Biochemist: The target is an SMI1/KNR4 family protein, with this sequence: MSITDWYIAQFRDTLGEPLRASDGIPDSENDDQLGSRRIPTALRDYYRVAGNHWLNTNHNHLRPLSALETVDGYTIFMDENQVIVQWALRNSDREQDDPIVYQGQLTNSTHEWHPERYSFSRFIIAMWRWTLTGEDPE

The starting minibinder is: DELRAFLEKKADAYAEALRKRKGVSNVEASIEERDGETFIELRYDLEDADGEVDKRRVQAYADTIKPEDDNFPFPIFNN

Co-folded model of the target and the binder:
């Protein structure tokens, strides 16, 4: 099962209805936003199938691909609703299809980045479920 | 003053909410001031299913905190 197929199934189960084509961002638009930046398959596939979905900005804020920001070797893809923390992928992991997500803070002078125990694909599904229910991931 | 009292209540609420989460222990909260900015610093231990402990520190700046929300502001991913 591809990562894309897994997203489609998991989002259907989470929302009770299928993702629509308009929930995704076409590859040509994503490529334009990324320029020469290389990102893991799981992140790229997510924007293609769900990058326009309302959940991405309902509480926490998924960054558009043009606004990805690299700080100290970590590329930030999501800001917490009150900007208390950010979530990022470690650049040294970018050749992995579905790397581990890290949590950190831009305002911390030490820029401590801590692994979440979830890969990006698992992280984003858990985040949607938390946004809808308030329950921590299992 | 009024800001300090608000932050103390919020820090207590965040710490209590965090103490209830699976895998979280040794929660401490303090109000800190640095370079003219005031923030709540939360420190806690996060234990995974294998018993490994990750020490976490987060800072919630006073100007970002929503007064109406006492829940800890993000999920705990300790699997």
């Amino acid at each position: 099962m591809s990562i894309t197929d897994w997203y489609i199934a998991q989002f259907r189960d989470t929302l009770g209805e299928p993702l629509r084509a308009s929930d995704g961002i076409p590859d040509s638009e994503n490529d334009d936003q990324l320029g020469s930046r290389r990102i893991p398959t799981a992140l790229r596939d997510y924007y293609r199938v769900a990058g326009n979905h309302w959940l991405n900005t309902n509480h926490n804020h998924l960054r558009p691909l043009s606004a990805l920001e690299t700080v100290d070797g970590y590329t930030i893809f999501m800001d917490e609703n009150q900007v208390i923390v950010q979530w990022a992928l470690r650049n040294s992991d970018r050749e992995q299809d579905d790397p581990i997500v890290y949590q950190g803070q831009l305002t911390n002078s030490t820029h401590e980045w801590h692994p979440e125990r979830y890969s990006f694909s698992r992280f984003i599904i858990a985040m949607w479920r938390w946004t809808l229910t308030g329950e921590d991931p299992e | 003053d009024e800001l300090r009292a608000f932050l103390e209540k919020k820090a207590d609420a965040y710490a209590e909410a965090l103490r209830k989460r699976k895998g979280v222990s040794n929660v401490e909260a303090s109000i800190e001031e640095r370079d003219g900015e005031t923030f709540i610093e939360l420190r806690y231990d996060l234990e995974d299913a294998d018993g490994e402990v990750d020490k976490r520190r987060v800072q919630a700046y006073a100007d970002t905190i929503k007064p109406e929300d006492d829940n800890f502001p993000f999920p705990i991913f300790n699997n």

Structural biologist: Every structure and every effect on binding here is computed, not measured.

Biochemist: What does Gln59→Ser/Pro73→Met do to the binder?

Structural biologist: It is predicted to be severely damaging. Gln59, in the binder's third strand, makes a backbone hydrogen bond to target Gln105, while loop residue Pro73 rests against target Glu80 and Ile84. The variant cannot be placed reliably on the target, and neither swap can be blamed alone.

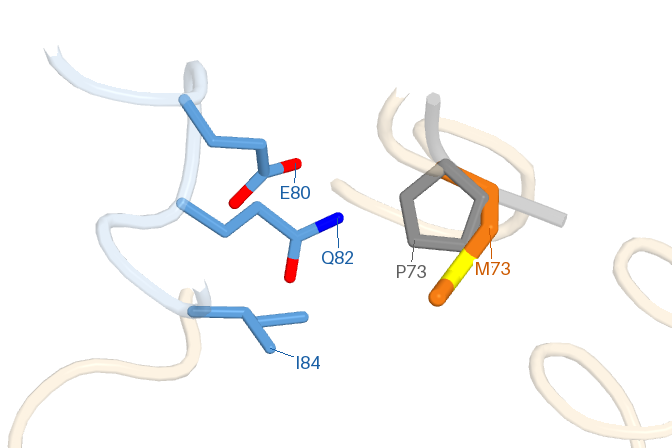
Pro73→Met, with the old side chain gray, the new one orange, and target Glu80, Gln82 and Ile84 blue. Throughout, dashed lines are the polar contacts of just the one model drawn; a bond that most other predictions lack is treated as absent in the text.

Biochemist: And Arg21→Trp/Thr64→Asn, both in loops?

Structural biologist: That pair is predicted to be advantageous and becomes the current lead. Arg21's salt bridge to target Asp136 gives way to a tryptophan lying against target Trp130 and Asp136. Position 64 loses its hydrogen bond to the backbone of target Gln82, but binder Phe72 gains contacts with target Gln82 and Trp130. Added aromatic packing may outweigh the lost polar bonds.

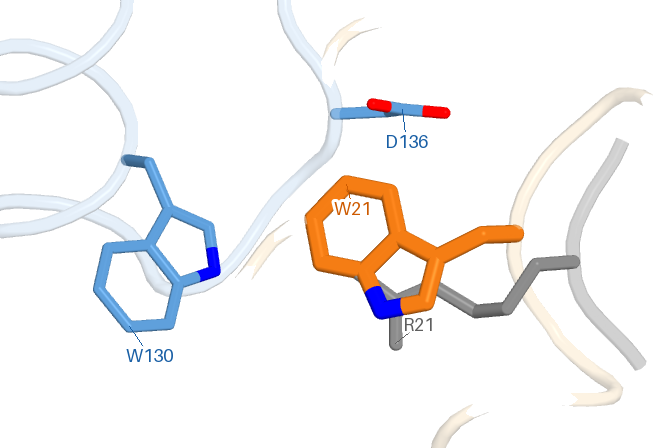
Arg21→Trp beside target Trp130 and Asp136.

Biochemist: How does Arg56→Glu fare in the third strand?

Structural biologist: Heavy damage is predicted. Arg56 leans on target His114 and hydrogen-bonds to it; with glutamate, no dependable binding arrangement emerges. A shorter, acidic side chain probably loses that contact and may be repelled by nearby target Glu116.

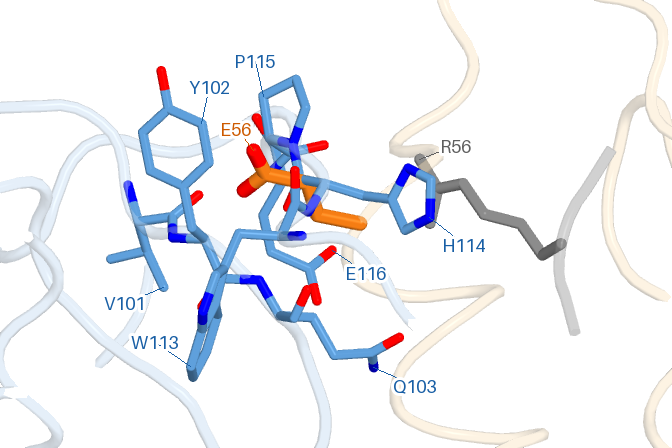
Arg56→Glu laid onto the earlier pose, near target Gln103, His114, Pro115 and Glu116.

Biochemist: What about Tyr14→Leu/Phe77→Val?

Structural biologist: This variant is predicted to be damaging. Binder loop residue Phe77 fills a hydrophobic pocket formed by target Tyr118, Phe123, Ala126, Met127, Trp130 and Pro137. Valine, seemingly too small, only grazes target Glu116. In the binder's first helix, Leu14 gives up tyrosine's hydrogen bond to target Gln82 and its contact with Ile84, and the binder shifts.

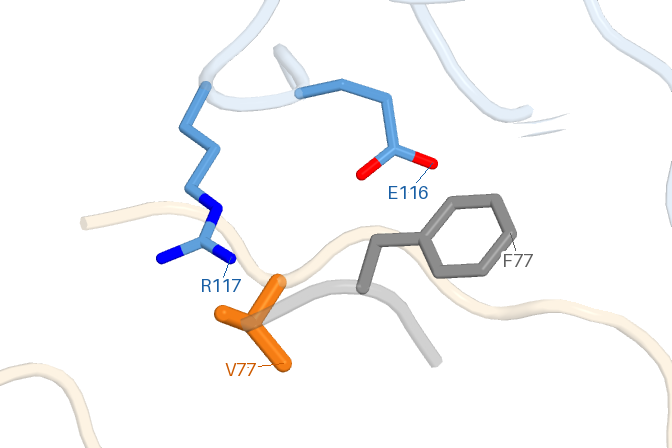
Phe77→Val near target Glu116 and Arg117, with the old binder laid onto the new pose.

Biochemist: What comes of Asp35→Pro/Arg57→Ala?

Structural biologist: The prediction is strongly damaging, with no trustworthy placement of the binder. The contacts don't explain it: loop residue Asp35 has no lasting contact with the target, and Arg57, in the third strand, only brushes target Gln105.

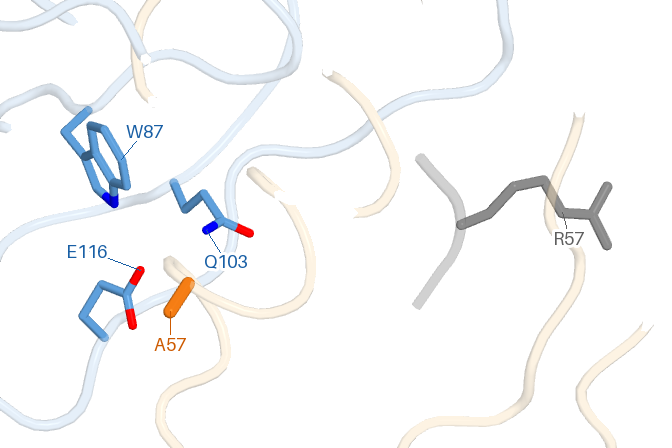
Arg57→Ala laid onto the earlier pose, with target Trp87, Gln103 and Glu116.

Biochemist: And the loop swaps Asp70→His/Phe77→Met?

Structural biologist: Together they are predicted to be severely damaging, again leaving the binding arrangement uncertain. Asp70 only skims target His59 and Gln82, whereas Phe77 occupies the hydrophobic pocket. Flexible methionine may be a poor substitute for a flat ring, though this pair doesn't isolate it.

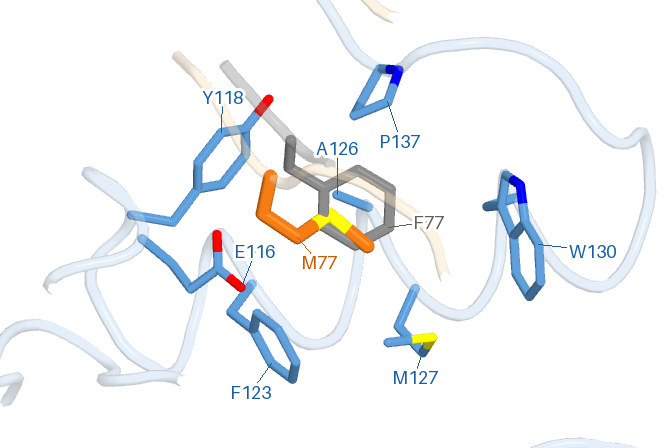
Phe77→Met among target Tyr118, Phe123, Met127 and Trp130.

Biochemist: What does Ile65→Leu do?

Structural biologist: It is predicted to be advantageous, and joins Trp21 and Asn64 in the current lead. Isoleucine in this loop makes no consistent contact, but leucine settles against target Gln82. Moving the branch one carbon outward apparently gives a better fit at the same size.

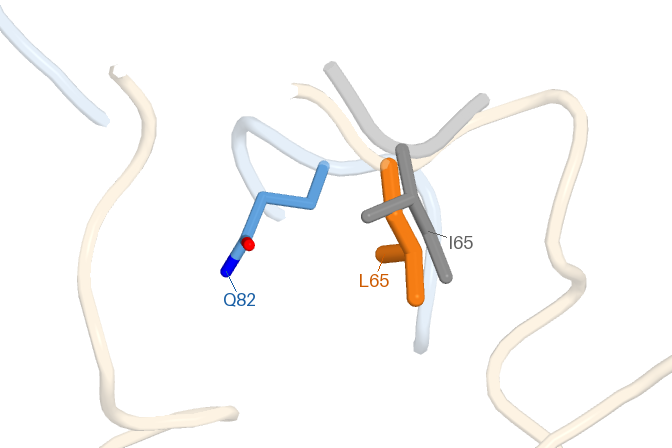
Ile65→Leu beside target Gln82.

Biochemist: How about Ala49→Leu/Phe77→Tyr?

Structural biologist: That is predicted to be highly damaging. Loop position 49 just grazes target Arg117 either way. Tyr77 touches target Tyr118 and Pro137 but loses Phe123, Ala126, Met127 and Trp130, and the binder moves. The added hydroxyl may be costly to bury in so nonpolar a pocket.

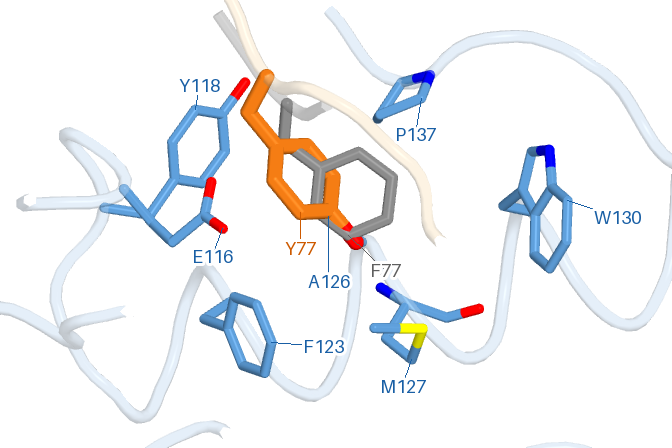
Phe77→Tyr with target Tyr118, Phe123, Met127, Trp130 and Pro137.

Biochemist: And Phe77→Glu alone?

Structural biologist: The swap is predicted to be damaging. Glutamate leaves the pocket and makes a backbone hydrogen bond to target Glu116, bringing like charges together as the binder repositions. This single swap suggests that phenylalanine matters in itself, probably because the pocket offers a charge little in exchange for lost water.

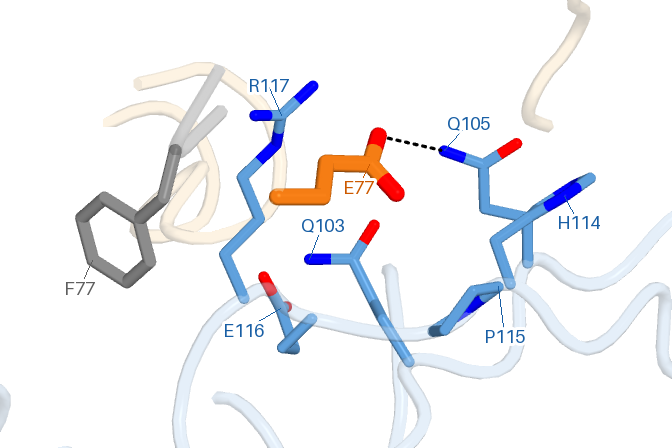
Phe77→Glu near target His114, Glu116 and Arg117, with the old binder laid onto the new pose.

Biochemist: What happens with Pro73→Glu/Asn78→Asp in that same loop?

Structural biologist: The predictions show major damage. Pro73 lightly touches target Glu80, Gln82 and Ile84, while Glu73 lies against target Trp130 instead. Asp78 loosens asparagine's contact with target Arg117. Extra negative charge may suit this surface poorly, given target Glu80 and Glu116, and the loop also loses proline's rigidity.

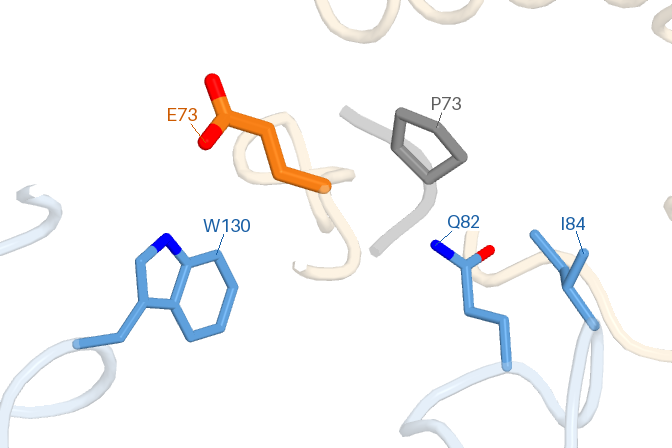
Pro73→Glu with target Gln82, Ile84 and Trp130.

Biochemist: Where does Arg56→Phe/Phe72→Met land?

Structural biologist: It is predicted to be very damaging. Phe56 still meets target His114 and adds Gln105, but cannot supply arginine's hydrogen bond to the backbone of target Pro115. In the loop, Met72 stays against target Trp130 yet loses the backbone bond to target Gln82. Packing alone may not replace those polar links.

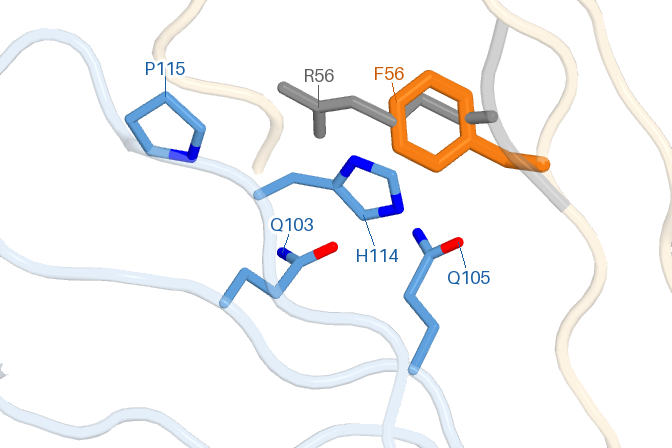
Arg56→Phe beside target Gln103, Gln105, His114 and Pro115.

Biochemist: And Phe77→Tyr/Asn79→Asp?

Structural biologist: Damaging, according to the prediction. Tyr77 sits against target Arg117 and Tyr118, again missing most of the pocket. At the binder's tip, Asp79 loses asparagine's hydrogen bond and packing with target Tyr118, so both swaps could contribute.

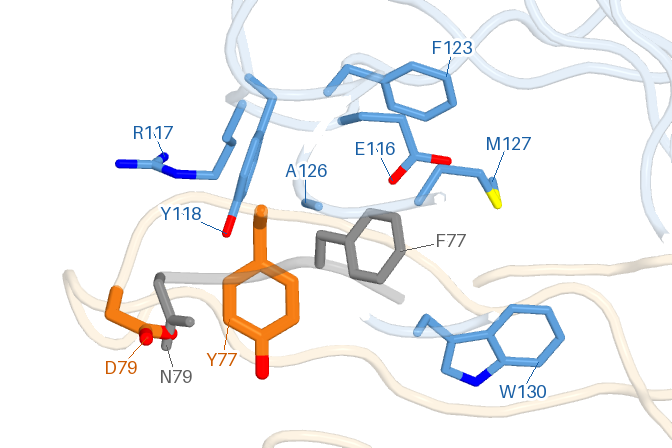
Phe77→Tyr/Asn79→Asp with target Arg117, Tyr118, Phe123 and Met127.

Biochemist: What does Ala5→Arg/Trp21→Arg do?

Structural biologist: It is predicted to be tolerated, with essentially no change, so the current lead stays. Position 5, in the first helix, has no stable contact either way. Arg21 trades packing against target Trp130 for the original salt bridge to Asp136, suggesting that the two interactions are of similar worth.

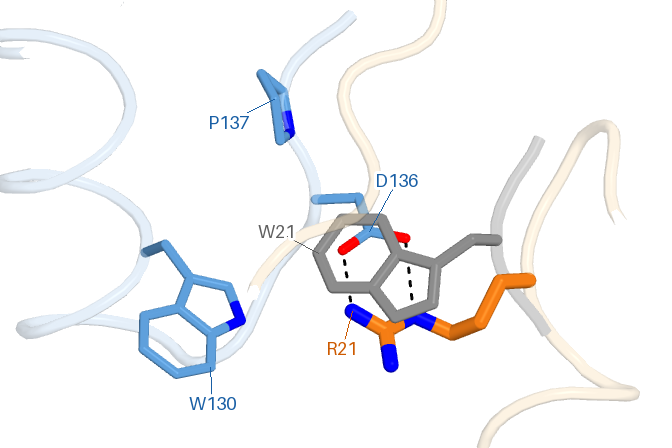
Trp21→Arg near target Trp130, Asp136 and Pro137.

Biochemist: And Glu16→Lys/Trp21→Lys?

Structural biologist: This variant is predicted to be advantageous and becomes the current lead, keeping Asn64 and Leu65. Lys21 leaves target Trp130 to lie along target Asp136 and form a salt bridge with it. Helix position 16 makes no steady contact, though its charge reversal might suit this acidic target; the credit cannot be divided. Binder Lys66 regains hydrogen bonds to target Asn81 and Gln82, but it does so in some poorer variants too.

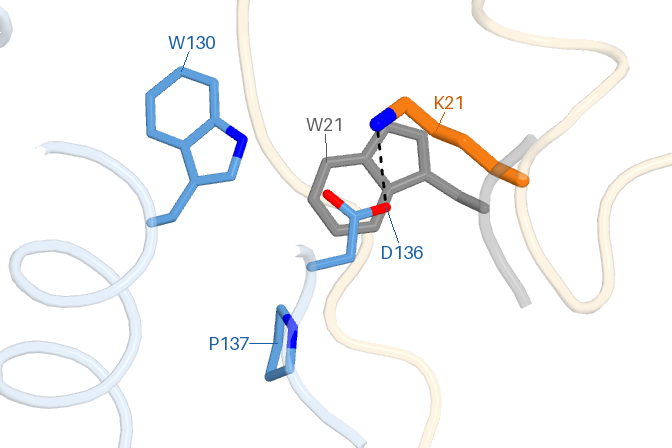
Trp21→Lys near target Trp130, Asp136 and Pro137.

Biochemist: What about Asp48→Asn, in the second strand?

Structural biologist: The prediction is neutral: the swap is tolerated but not carried forward. Asparagine keeps the packing against target Arg117 while losing the salt bridge, so that charge pair seems dispensable.

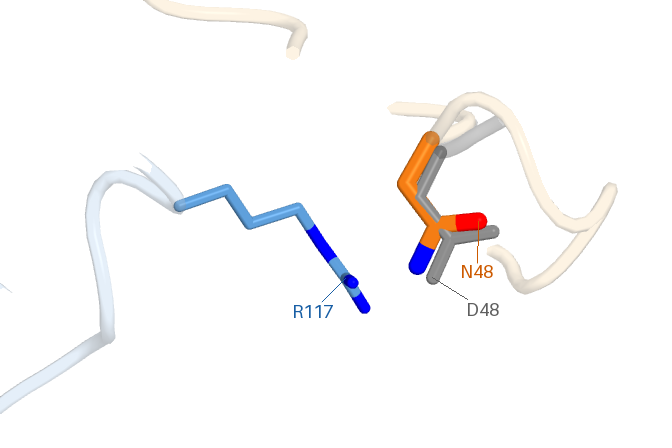
Asp48→Asn beside target Arg117.

Biochemist: How does Pro73→Ile/Phe74→Val fare?

Structural biologist: It is predicted to be severely damaging. Position 73 moves from target Glu80 and Ile84 to Trp130. Phe74 spans target Val85, Trp87 and Gln103, whereas the smaller valine reaches only Glu80 and Val85. Binder Ile76 also loses its backbone hydrogen bond to target Asp136, suggesting that the disturbance spreads along the loop.

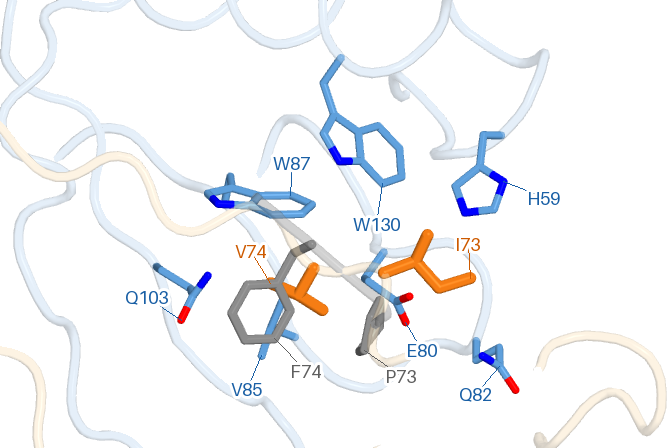
Pro73→Ile/Phe74→Val with target Glu80, Val85, Trp87, Gln103 and Trp130.

Biochemist: And the neighbouring Pro75→Leu?

Structural biologist: Large damage is predicted. Leucine keeps proline's contacts with target Met127 and Trp130 and adds a backbone hydrogen bond to target Gln103. However, it no longer touches target Asp136, and binder Ile76 again loses its bond there. Proline's ring probably holds the backbone in the shape that bond needs.

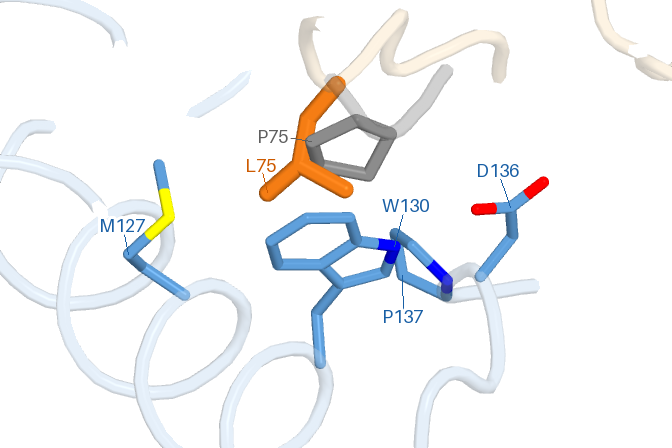
Pro75→Leu among target Met127, Trp130, Asp136 and Pro137.

Biochemist: What does Pro73→Phe do?

Structural biologist: It is predicted to be strongly damaging. Phenylalanine retains target Ile84 but loses Glu80, and binder Phe74 slips away from target Gln103. Since every variant replacing Pro73 fares much worse, backbone restraint seems more valuable here than a larger side chain.

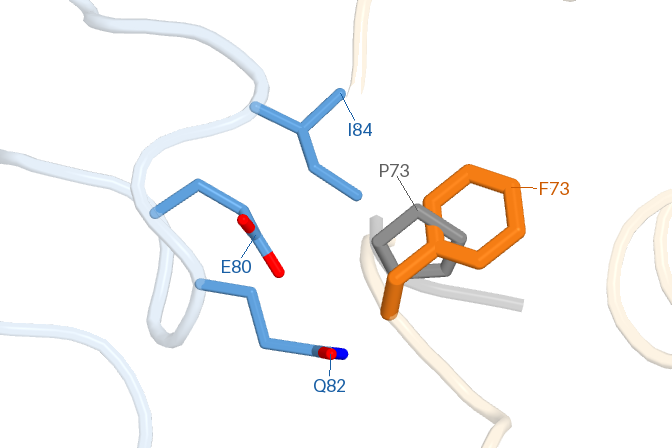
Pro73→Phe beside target Glu80, Gln82 and Ile84.

Biochemist: Which design comes out best overall?

Structural biologist: The one carrying Glu16→Lys/Arg21→Lys/Thr64→Asn/Ile65→Leu. It is predicted to be far better than the start, with a confidently modelled interface. Its sequence is: DELRAFLEKKADAYAKALRKKKGVSNVEASIEERDGETFIELRYDLEDADGEVDKRRVQAYADNLKPEDDNFPFPIFNN

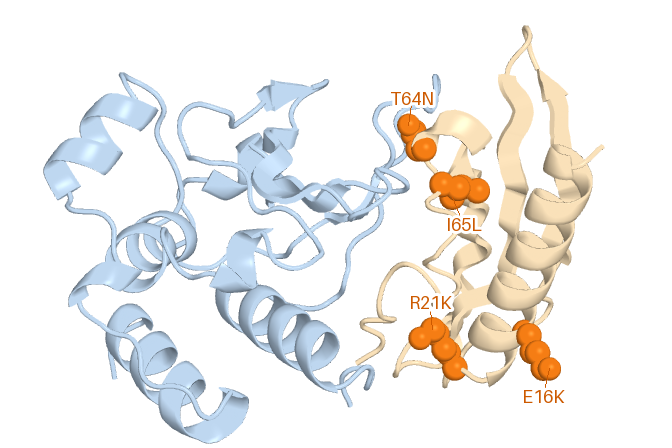
The whole final complex, with the target pale blue, the binder pale orange, and side chains that differ from the start as orange spheres.

Biochemist: So what does this target want from a binder?

Structural biologist: The predictions favor a stiff, hydrophobic binder loop from Pro73 to Phe77. Phe77 fills the pocket around target Tyr118, Phe123, Ala126 and Met127, and Phe74 covers target Val85 and Trp87. Prolines at 73 and 75 appear to position those rings and the backbone bond from Ile76 to target Asp136.

Around that core, they favor arginine at binder position 56 against target His114, leucine at 65 near target Gln82, and a third strand that keeps its backbone bond to target Gln105. Lysine at 21, paired with target Asp136, does best when accompanied by binder Lys16, though arginine and tryptophan also serve. Position 48 accepts a neutral amide. The predictions argue against replacing either proline, shrinking those phenylalanines, adding polarity at 77, or placing acidic side chains at 56 or in the core loop.